The target was regulatory protein LuxR from Paenibacillus polymyxa, possibly a single domain of it.

Target sequence: MLSQEEIKEFEAVQLFMERAFLVAPKLQPTLENLQLVGAICKKIEGIPLAIELAASRMSILTLEQMEERLASLLTLLTAG

Starting antibody Fv, numbered sequentially along each chain: VH: EVQLVQSGAEVKKPGASVKVSCKASGYNITFFALYWVRQAPGQGLEWIGEINARWRFTNFNEKFKSRATLTVDTSTSTAYLELSSLRSEDTAVYYCARFSLFHYWGQGTLVTVSS VL: DIQMTQSPSSLSASVGDRVTITCKASQNISNFLAWFQQKPGKAPKGLIRSASTLLSGVPSRFSGSGSGTDFTLTISSLQPEDFATYYCQQNRSTPLTFGQGTKVEIK

The predicted pose of the binder on its target:
């Protein structure tokens, strides 16, 4: 289990949080939130465009909802 | 190699402000949160707050929130702690630090508040 | 806020002794615990992160253990350069908080 300091070292997490703060300025970088961001970034394989698109949805989705929707989408895309 | 180099010692009167600098080299200062910690003479360590310049995010120990300001000048790779309305109990060595897989600390800046 | 309590506050030991320092958190912090060493007039130096992971360049005589609320730093064979004050620090949540410190004196 990575600490908040360790999670913050990933460029993908840095980019996600930078873009997320633009649309959700009250977001707090708690351990729980950073772990969710890390999981989201892993699901989209750290691809910068995907990170920017995902983070832009923070105005209407929680991190939990985003992770759940990404898991469902990936299951759909890989089931075929 | 990573280095954090702080400004020199300061002597202040009660009610004044102090601004301590911390120049980072060997890495991009925006890539990691920078922490500020102080240590009063003969006492332990106290976390003041953190800044992430890339996120435009600061967070403070509630004790300091009304009097502390954290900034980063990315063009000079320098972080600043400003503490206002100084009191004698603010006399301490002030450190900047980066905590990660590696721990880096500045050398410390003694701020003495005396009448 | 999460309070960190160290014991003992000070100890005297001889070169070669096994030294044990404990740190107790006021609530469960999992393994989000670091140990620091500070020599007089110097900045602190990181020793251990994540309760038990030695930082690069730290001698193997240092070890950390514990999880949850109870943590231990052990120096298996005290050396003259280990005369210092040791602090634990939780990084589970902000504000980050330190133990009061344990001063290790060589006698």
């Amino acid at each position: 289990m990575l600490s908040q300091e360790e999670i913050k070292e990933f460029e993908a997490v840095q980019l996600f949080m930078e873009r997320a703060f633009l649309v959700a300025p009250k977001l707090q970088p708690t351990l729980e939130n950073l772990q969710l961001v890390g999981a989201i970034c892993k699901k989209i394989e750290g691809i910068p465009l995907a990170i920017e698109l995902a983070a832009s949805r923070m105005s209407i989705l929680t991190l939990e909802q985003m992770e759940e929707r990404l898991a469902s989408l990936l299951t759909l895309l890989t089931a075929g | 190699e990573v280095q954090l180099v702080q400004s020199g010692a300061e002597v202040k009167k009660p009610g004044a402000s102090v601004k301590v600098s911390c120049k980072a080299s060997g890495y991009n200062i925006t890539f990691f949160a920078l922490y500020w910690v102080r240590q009063a003479p003969g006492q332990g360590l106290e976390w003041i707050g953190e800044i992430n310049a890339r996120w435009r995010f600061t967070n403070f120990n509630e004790k300091f929130k009304s009097r502390a300001t954290l900034t980063v000048d990315t063009s000079t790779s320098t972080a600043y702690l400003e503490l206002s309305s100084l009191r004698s109990e603010d006399t301490a060595v002030y450190y900047c630090a980066r905590f990660s897989l590696f721990h880096y600390w500045g050398q410390g800046t003694l701020v003495t508040v005396s009448s | 806020d999460i309070q960190m309590t160290q014991s003992p506050s000070s100890l005297s030991a001889s070169v070669g002794d096994r030294v044990t320092i404990t740190c107790k958190a006021s609530q469960n912090i999992s393994n989000f615990l670091a140990w620091f060493q500070q020599k007089p007039g110097k900045a602190p130096k990181g020793l251990i992160r994540s309760a038990s992971t030695l930082l690069s360049g730290v001698p193997s005589r240092f070890s950390g253990s514990g999880s949850g609320t109870d943590f231990t730093l052990t120096i298996s064979s005290l050396q003259p350069e280990d005369f210092a004050t040791y602090y634990c620090q939780q990084n589970r949540s902000t504000p980050l908080t330190f133990g009061q410190g344990t001063k290790v004196e060589i006698k």

Every structure and binding outcome here was computed, and none was measured.

## Mutant 1

Heavy-chain N52L, F57L and S100R were tried on the starting design, the first reference. N52 had grazed target Q14, F57 had rested on target F21 and P29, and S100 had hydrogen-bonded to target E9. The predicted consequence for complex formation was a large loss. No reliable pose emerged. Arginine can pair with glutamate, but may have been too bulky here; any of the three mutations could have been responsible.

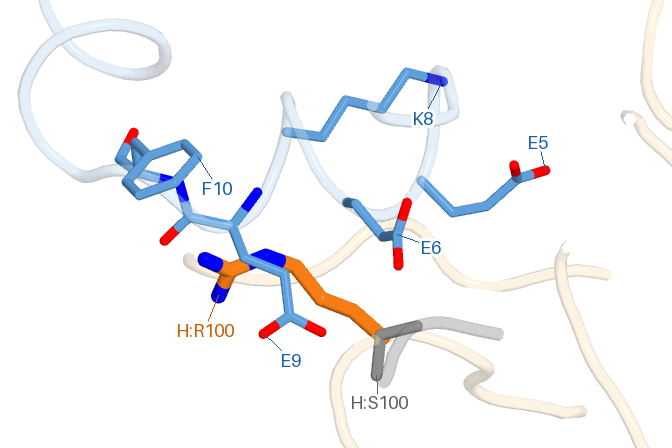
Heavy-chain S100R overlaid on the reference pose near target E5, E6 and E9, with the old side chain gray, the new one orange and target residues blue. Each close-up shows one of several predicted models, with close polar atoms joined by dashes; some don't hold up in repeat predictions, and the text doesn't count them.

## Mutant 2

Heavy-chain W55K came with light-chain N91H. W55 had lain against target K8, Q14, M17, E18, F21 and P29, hydrogen-bonding to Q14, while N91 had hydrogen-bonded to target Q4 and E5. It would seem that the pair left predicted affinity far lower. The antibody could not be placed confidently. A flexible, charged lysine was probably a poor substitute for a broad ring, though N91H may have contributed.

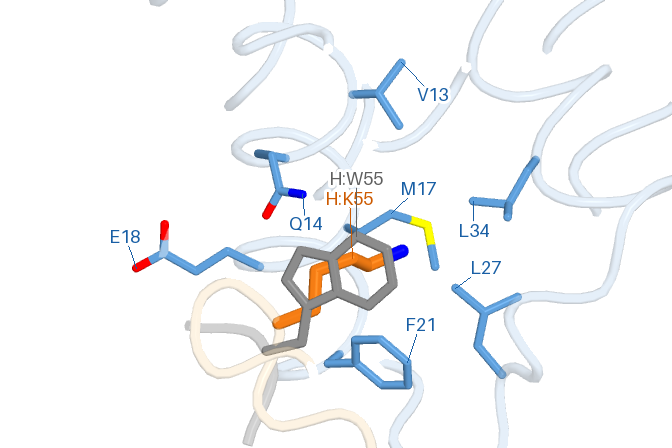
Heavy-chain W55K overlaid on the reference pose near target Q14, M17, E18 and F21.

## Mutant 3

Heavy-chain F32P joined light-chain F32Y and T94Q. The heavy-chain phenylalanine had touched target E9, the light-chain one target M1, S3 and L31, and T94 nothing consistently. Tighter binding was computed, and this became the reference.

Light-chain Y32 kept the ring's contacts and added a hydrogen bond to target Q35, while P32 and Q94 only brushed the target. Heavy-chain R98 gained a salt bridge to target E9, although heavy-chain F31 and L101 lost backbone hydrogen bonds. The new polar pairings plausibly helped, but no single mutation could be credited.

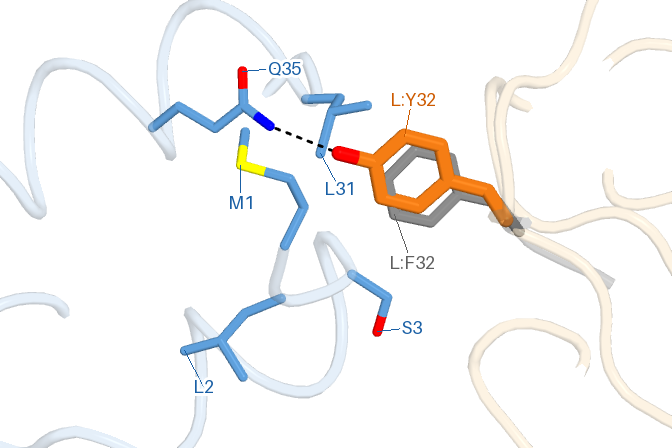
Light-chain F32Y beside target M1, S3, L31 and Q35.

## Mutant 4

Heavy-chain T30R and Y35I accompanied light-chain Y32S. T30 had made no lasting contact, Y35 had hydrogen-bonded to target E5 and K8, and Y32 had covered target M1, S3 and L31 and bonded to Q35. The predicted effect on binding was a loss. R30 and I35 held no steady contact, and S32 only skimmed target L31. The smaller replacements probably could not span the gaps the tyrosines had filled.

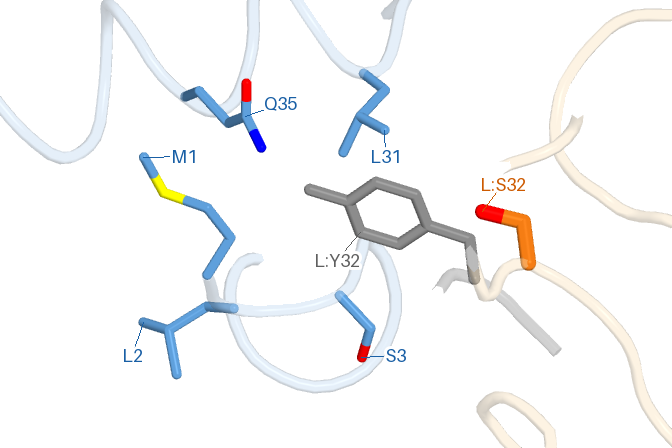
Light-chain Y32S beside target M1, S3, L31 and Q35.

## Mutant 5

Heavy-chain W55H alone changed the tryptophan lying across target Q14, M17, F21 and their neighbours. Modelled affinity appeared to fall sharply, and no trustworthy pose was found. Histidine is also aromatic, but its smaller, more polar ring probably covered too little of this partly hydrophobic patch.

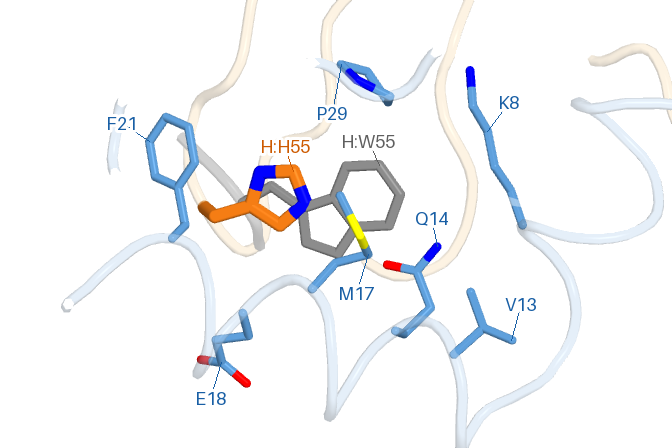
Heavy-chain W55H among target Q14, M17, F21 and P29.

## Mutant 6

Heavy-chain E50D, N52G and R54Y were combined. E50 had formed a salt bridge with target K8, N52 had grazed target Q14, and R54 had formed salt bridges with target E11 and E18. Computed binding was much weaker.

D50 and G52 made no steady contact, Y54 held only target E18, and heavy-chain W55 lost its packing on target Q14 and E18. Aspartate keeps glutamate's charge with less reach, and tyrosine has no positive charge, so lost charge pairing was a likely contributor.

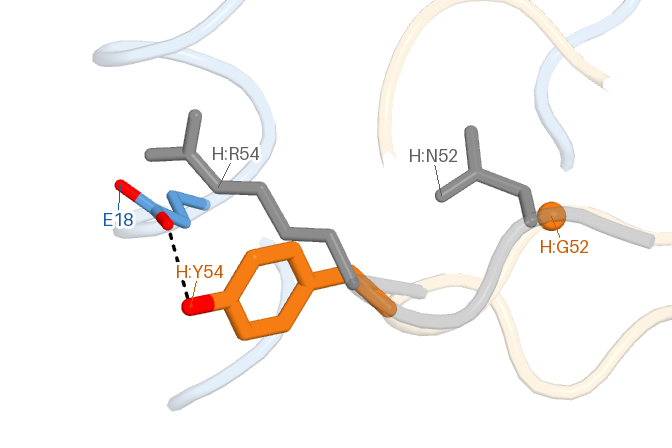
Heavy-chain R54Y and N52G with target E18, the reference binder overlaid on the new pose.

## Mutant 7

Heavy-chain Y35P and F57E came with light-chain L96G. Y35 had bonded to target E5 and K8, F57 had rested on target P29, and L96 had scarcely reached target Q4. The predicted result was a large loss, with no dependable pose. Removing two rings may have cost packing, while proline and glycine could have disturbed the backbone.

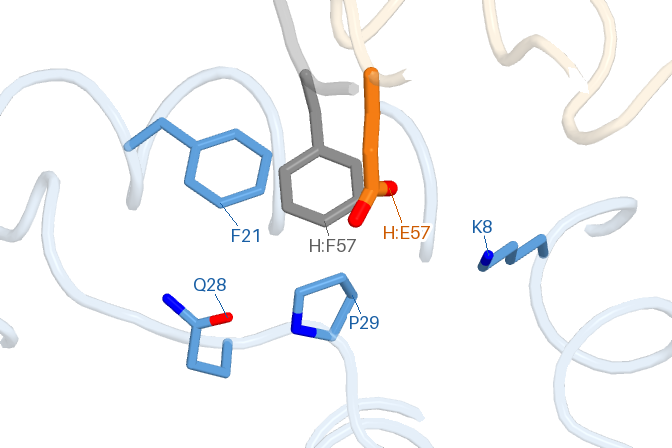
Heavy-chain F57E near target F21, Q28 and P29.

## Mutant 8

Heavy-chain F31Y and R98Y changed a residue without steady contact and the salt-bridge partner of target E9, respectively. It would seem that they left predicted affinity about where it was, and the reference stayed. Y31 remained unengaged, while Y98 hydrogen-bonded to target E9, suggesting that a neutral donor could serve there.

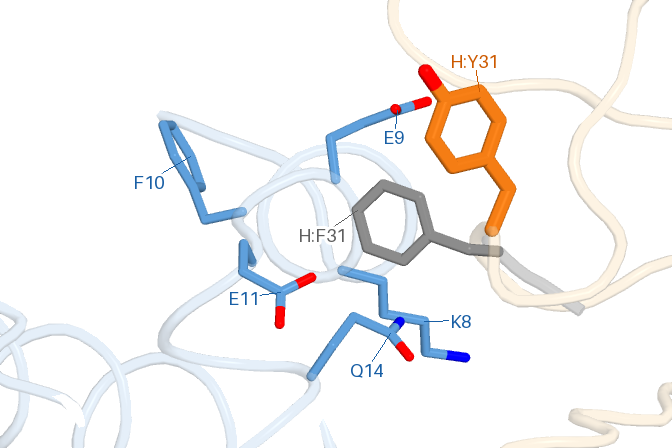
Heavy-chain F31Y near target E9, E11 and Q14.

## Mutant 9

Heavy-chain F31L and W55I altered the same unengaged phenylalanine and the tryptophan spanning target Q14, M17, F21 and nearby residues. Far weaker binding was computed. L31 gained packing and a backbone hydrogen bond with target Q14, but I55 retained only target M17 and P29. Hydrophobicity alone apparently could not replace tryptophan's breadth and hydrogen bonding.

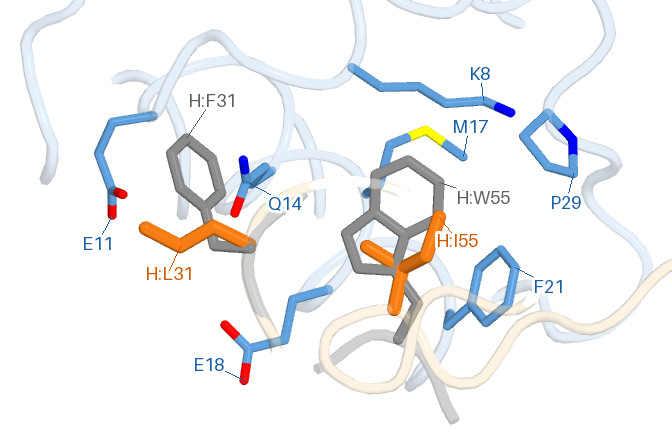
Heavy-chain W55I and F31L near target Q14, M17, F21 and P29.

## Mutant 10

Heavy-chain Y35F removed only the hydroxyl from the tyrosine that bonded to target E5 and K8. The predicted consequence was a loss of binding. F35 still lay against target E5, but the hydrogen bonds were gone. This clean comparison suggested that the hydroxyl itself mattered between these charged side chains.

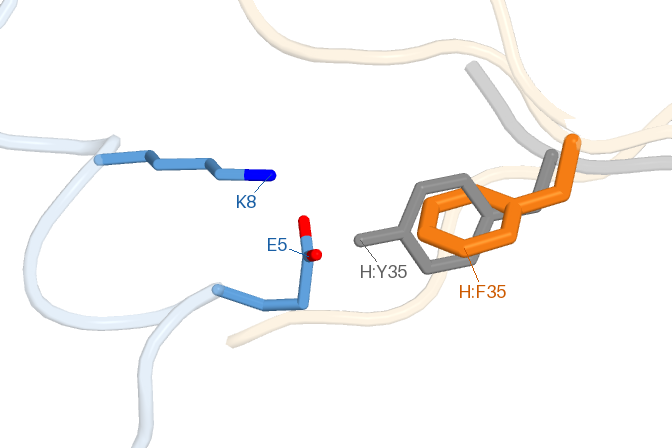
Heavy-chain Y35F beside target E5 and K8.

## Mutant 11

Heavy-chain F99Y added a hydroxyl to a ring that had just brushed target E5. Modelled affinity seemed essentially unchanged, and the reference was kept. Y99 sat more closely against target E5 but formed no hydrogen bond, which may explain why this hydroxyl added little.

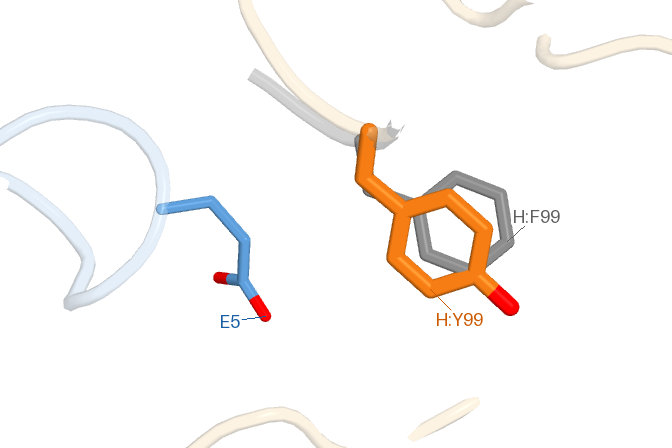
Heavy-chain F99Y beside target E5.

## Mutant 12

Heavy-chain R98H was paired with light-chain R92Y. R98 had formed a salt bridge with target E9, and R92 one with target E32 while touching L31. Computed binding was weaker.

H98 hydrogen-bonded to target E9, and Y92 kept target L31 and gained a backbone bond to Q4, but both salt bridges disappeared. Since mutant 8 had tolerated losing R98, suspicion fell on R92Y, although histidine may simply have served less well than tyrosine.

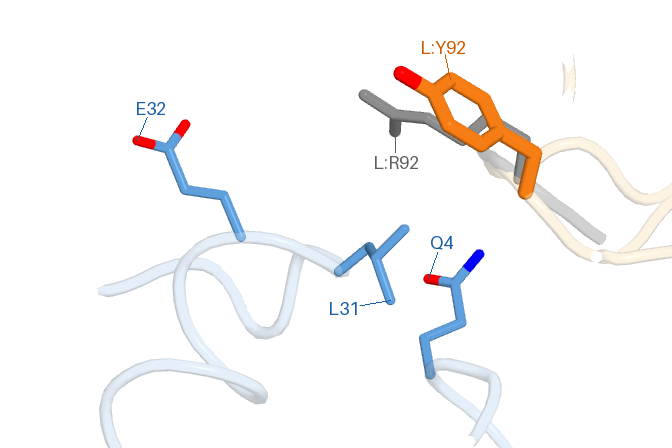
Light-chain R92Y near target Q4, L31 and E32.

## Mutant 13

Heavy-chain F57Y and L101T changed residues resting on target P29 and E6, respectively. The predicted effect was a gain, making this the new reference. Y57 lay against both target F21 and P29, while T101 only skimmed target E6 and E9. Broader ring packing may have helped, as may a smaller, polar residue beside the glutamates; the two were not tested separately.

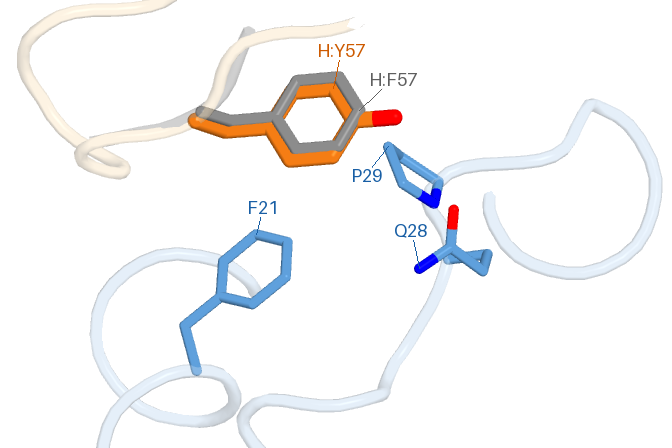
Heavy-chain F57Y beside target F21, Q28 and P29.

## Mutant 14

Heavy-chain N52P replaced the asparagine that grazed target Q14. It would seem that this left predicted affinity far lower. P52 made no steady contact, and heavy-chain W55 lost its hydrogen bonds to target Q14 and its packing on F21. Despite new contacts from heavy-chain R54 and Y57, proline had probably distorted the loop that positioned W55.

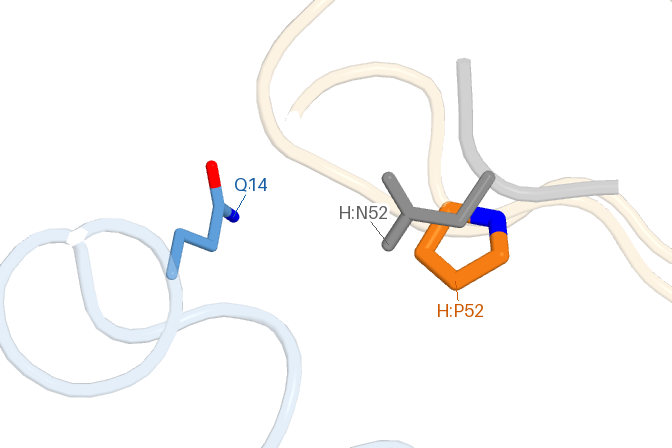
Heavy-chain N52P near target Q14.

## Mutant 15

Heavy-chain E50D and R54Y returned, now with light-chain N91T. E50 had paired with target K8, R54 with target E11 and E18, and N91 with target Q4 and E5. Much weaker binding was computed, without a credible pose. The resemblance to mutant 6 pointed toward the shared heavy-chain mutations, without distinguishing them or clearing N91T.

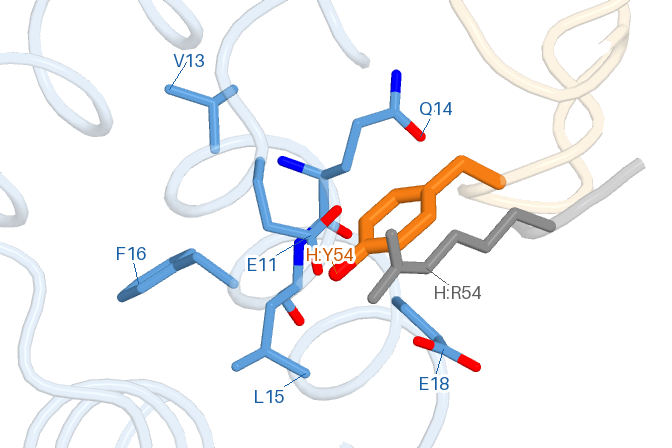
Heavy-chain R54Y overlaid on the reference pose near target E11, Q14 and E18.

## Mutant 16

Heavy-chain N52I put a branched hydrophobic side chain where asparagine had lightly touched target Q14. The predicted consequence was a gain, and this became the reference. I52 packed against target K8, probably along the lysine's hydrocarbon stem. That apparently outweighed losing a heavy-chain W55 hydrogen bond to target Q14 and light-chain R49 packing on target E6. Leucine here had accompanied a loss in mutant 1, but alongside other mutations.

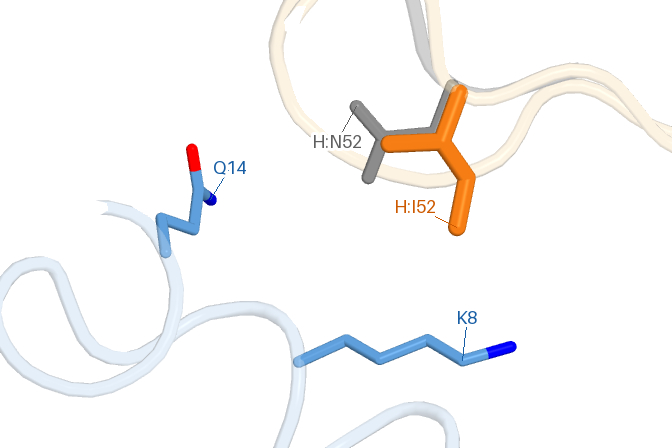
Heavy-chain N52I beside target K8 and Q14.

## Mutant 17

Heavy-chain F31R and F99I joined light-chain N91I. F31 had rested on target Q14, F99 had brushed target E5 and E9, and N91 had hydrogen-bonded to target Q4 and E5. Modelled affinity appeared about the same, so the reference stood.

R31 and I99 made only glancing contacts, and I91 kept just the backbone bond to target Q4. New hydrogen bonds from heavy-chain S100 and light-chain R92 may have offset the lost contacts and heavy-chain E50's approach to the like-charged target E5.

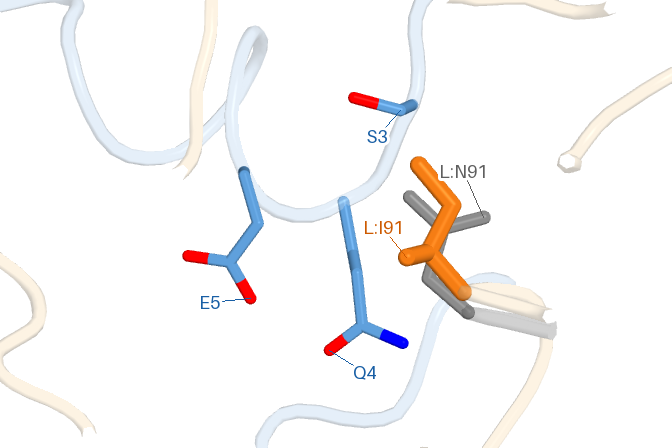
Light-chain N91I beside target S3, Q4 and E5.

## The resulting design

Mutant 16 was the best overall, with a confidently modelled interface and far better predicted binding than the start. It carried heavy-chain F32P, N52I, F57Y and L101T, and light-chain F32Y and T94Q.

Its sequence: VH: EVQLVQSGAEVKKPGASVKVSCKASGYNITFPALYWVRQAPGQGLEWIGEIIARWRYTNFNEKFKSRATLTVDTSTSTAYLELSSLRSEDTAVYYCARFSTFHYWGQGTLVTVSS VL: DIQMTQSPSSLSASVGDRVTITCKASQNISNYLAWFQQKPGKAPKGLIRSASTLLSGVPSRFSGSGSGTDFTLTISSLQPEDFATYYCQQNRSQPLTFGQGTKVEIK

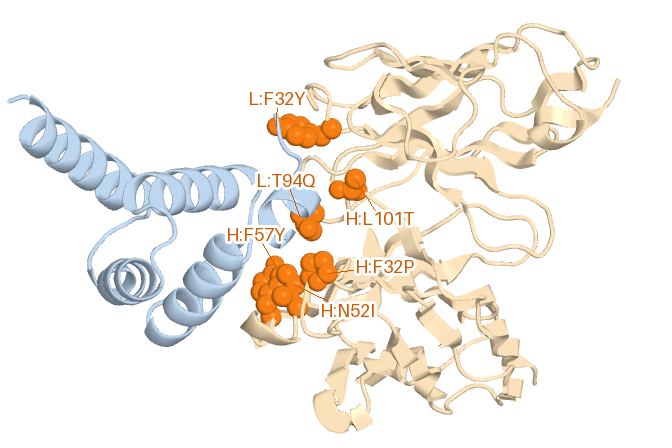
The final complex, with the target pale blue, the binder pale orange and side chains that differ from the start as orange spheres.

## What the target wanted

The predictions favored a broad aromatic surface over target Q14, M17, F21 and P29, supplied by heavy-chain W55 with Y57 alongside. Around target K8 and E5, they favored heavy-chain I52 for packing, E50 for charge and Y35 for its hydroxyl. On evidence from combined mutations, they also favored heavy-chain R54 facing target E11 and E18, hydrogen-bond donors at heavy-chain 98 and 100 facing target E9, and light-chain Y32 and R92 near target L31.

Heavy-chain 31 and 99 appeared tolerant of change. The mutations to avoid, by these predictions, were shrinking heavy-chain W55, removing the hydroxyl of heavy-chain Y35, placing proline at heavy-chain 52, and giving up the heavy-chain E50 and R54 salt bridges together.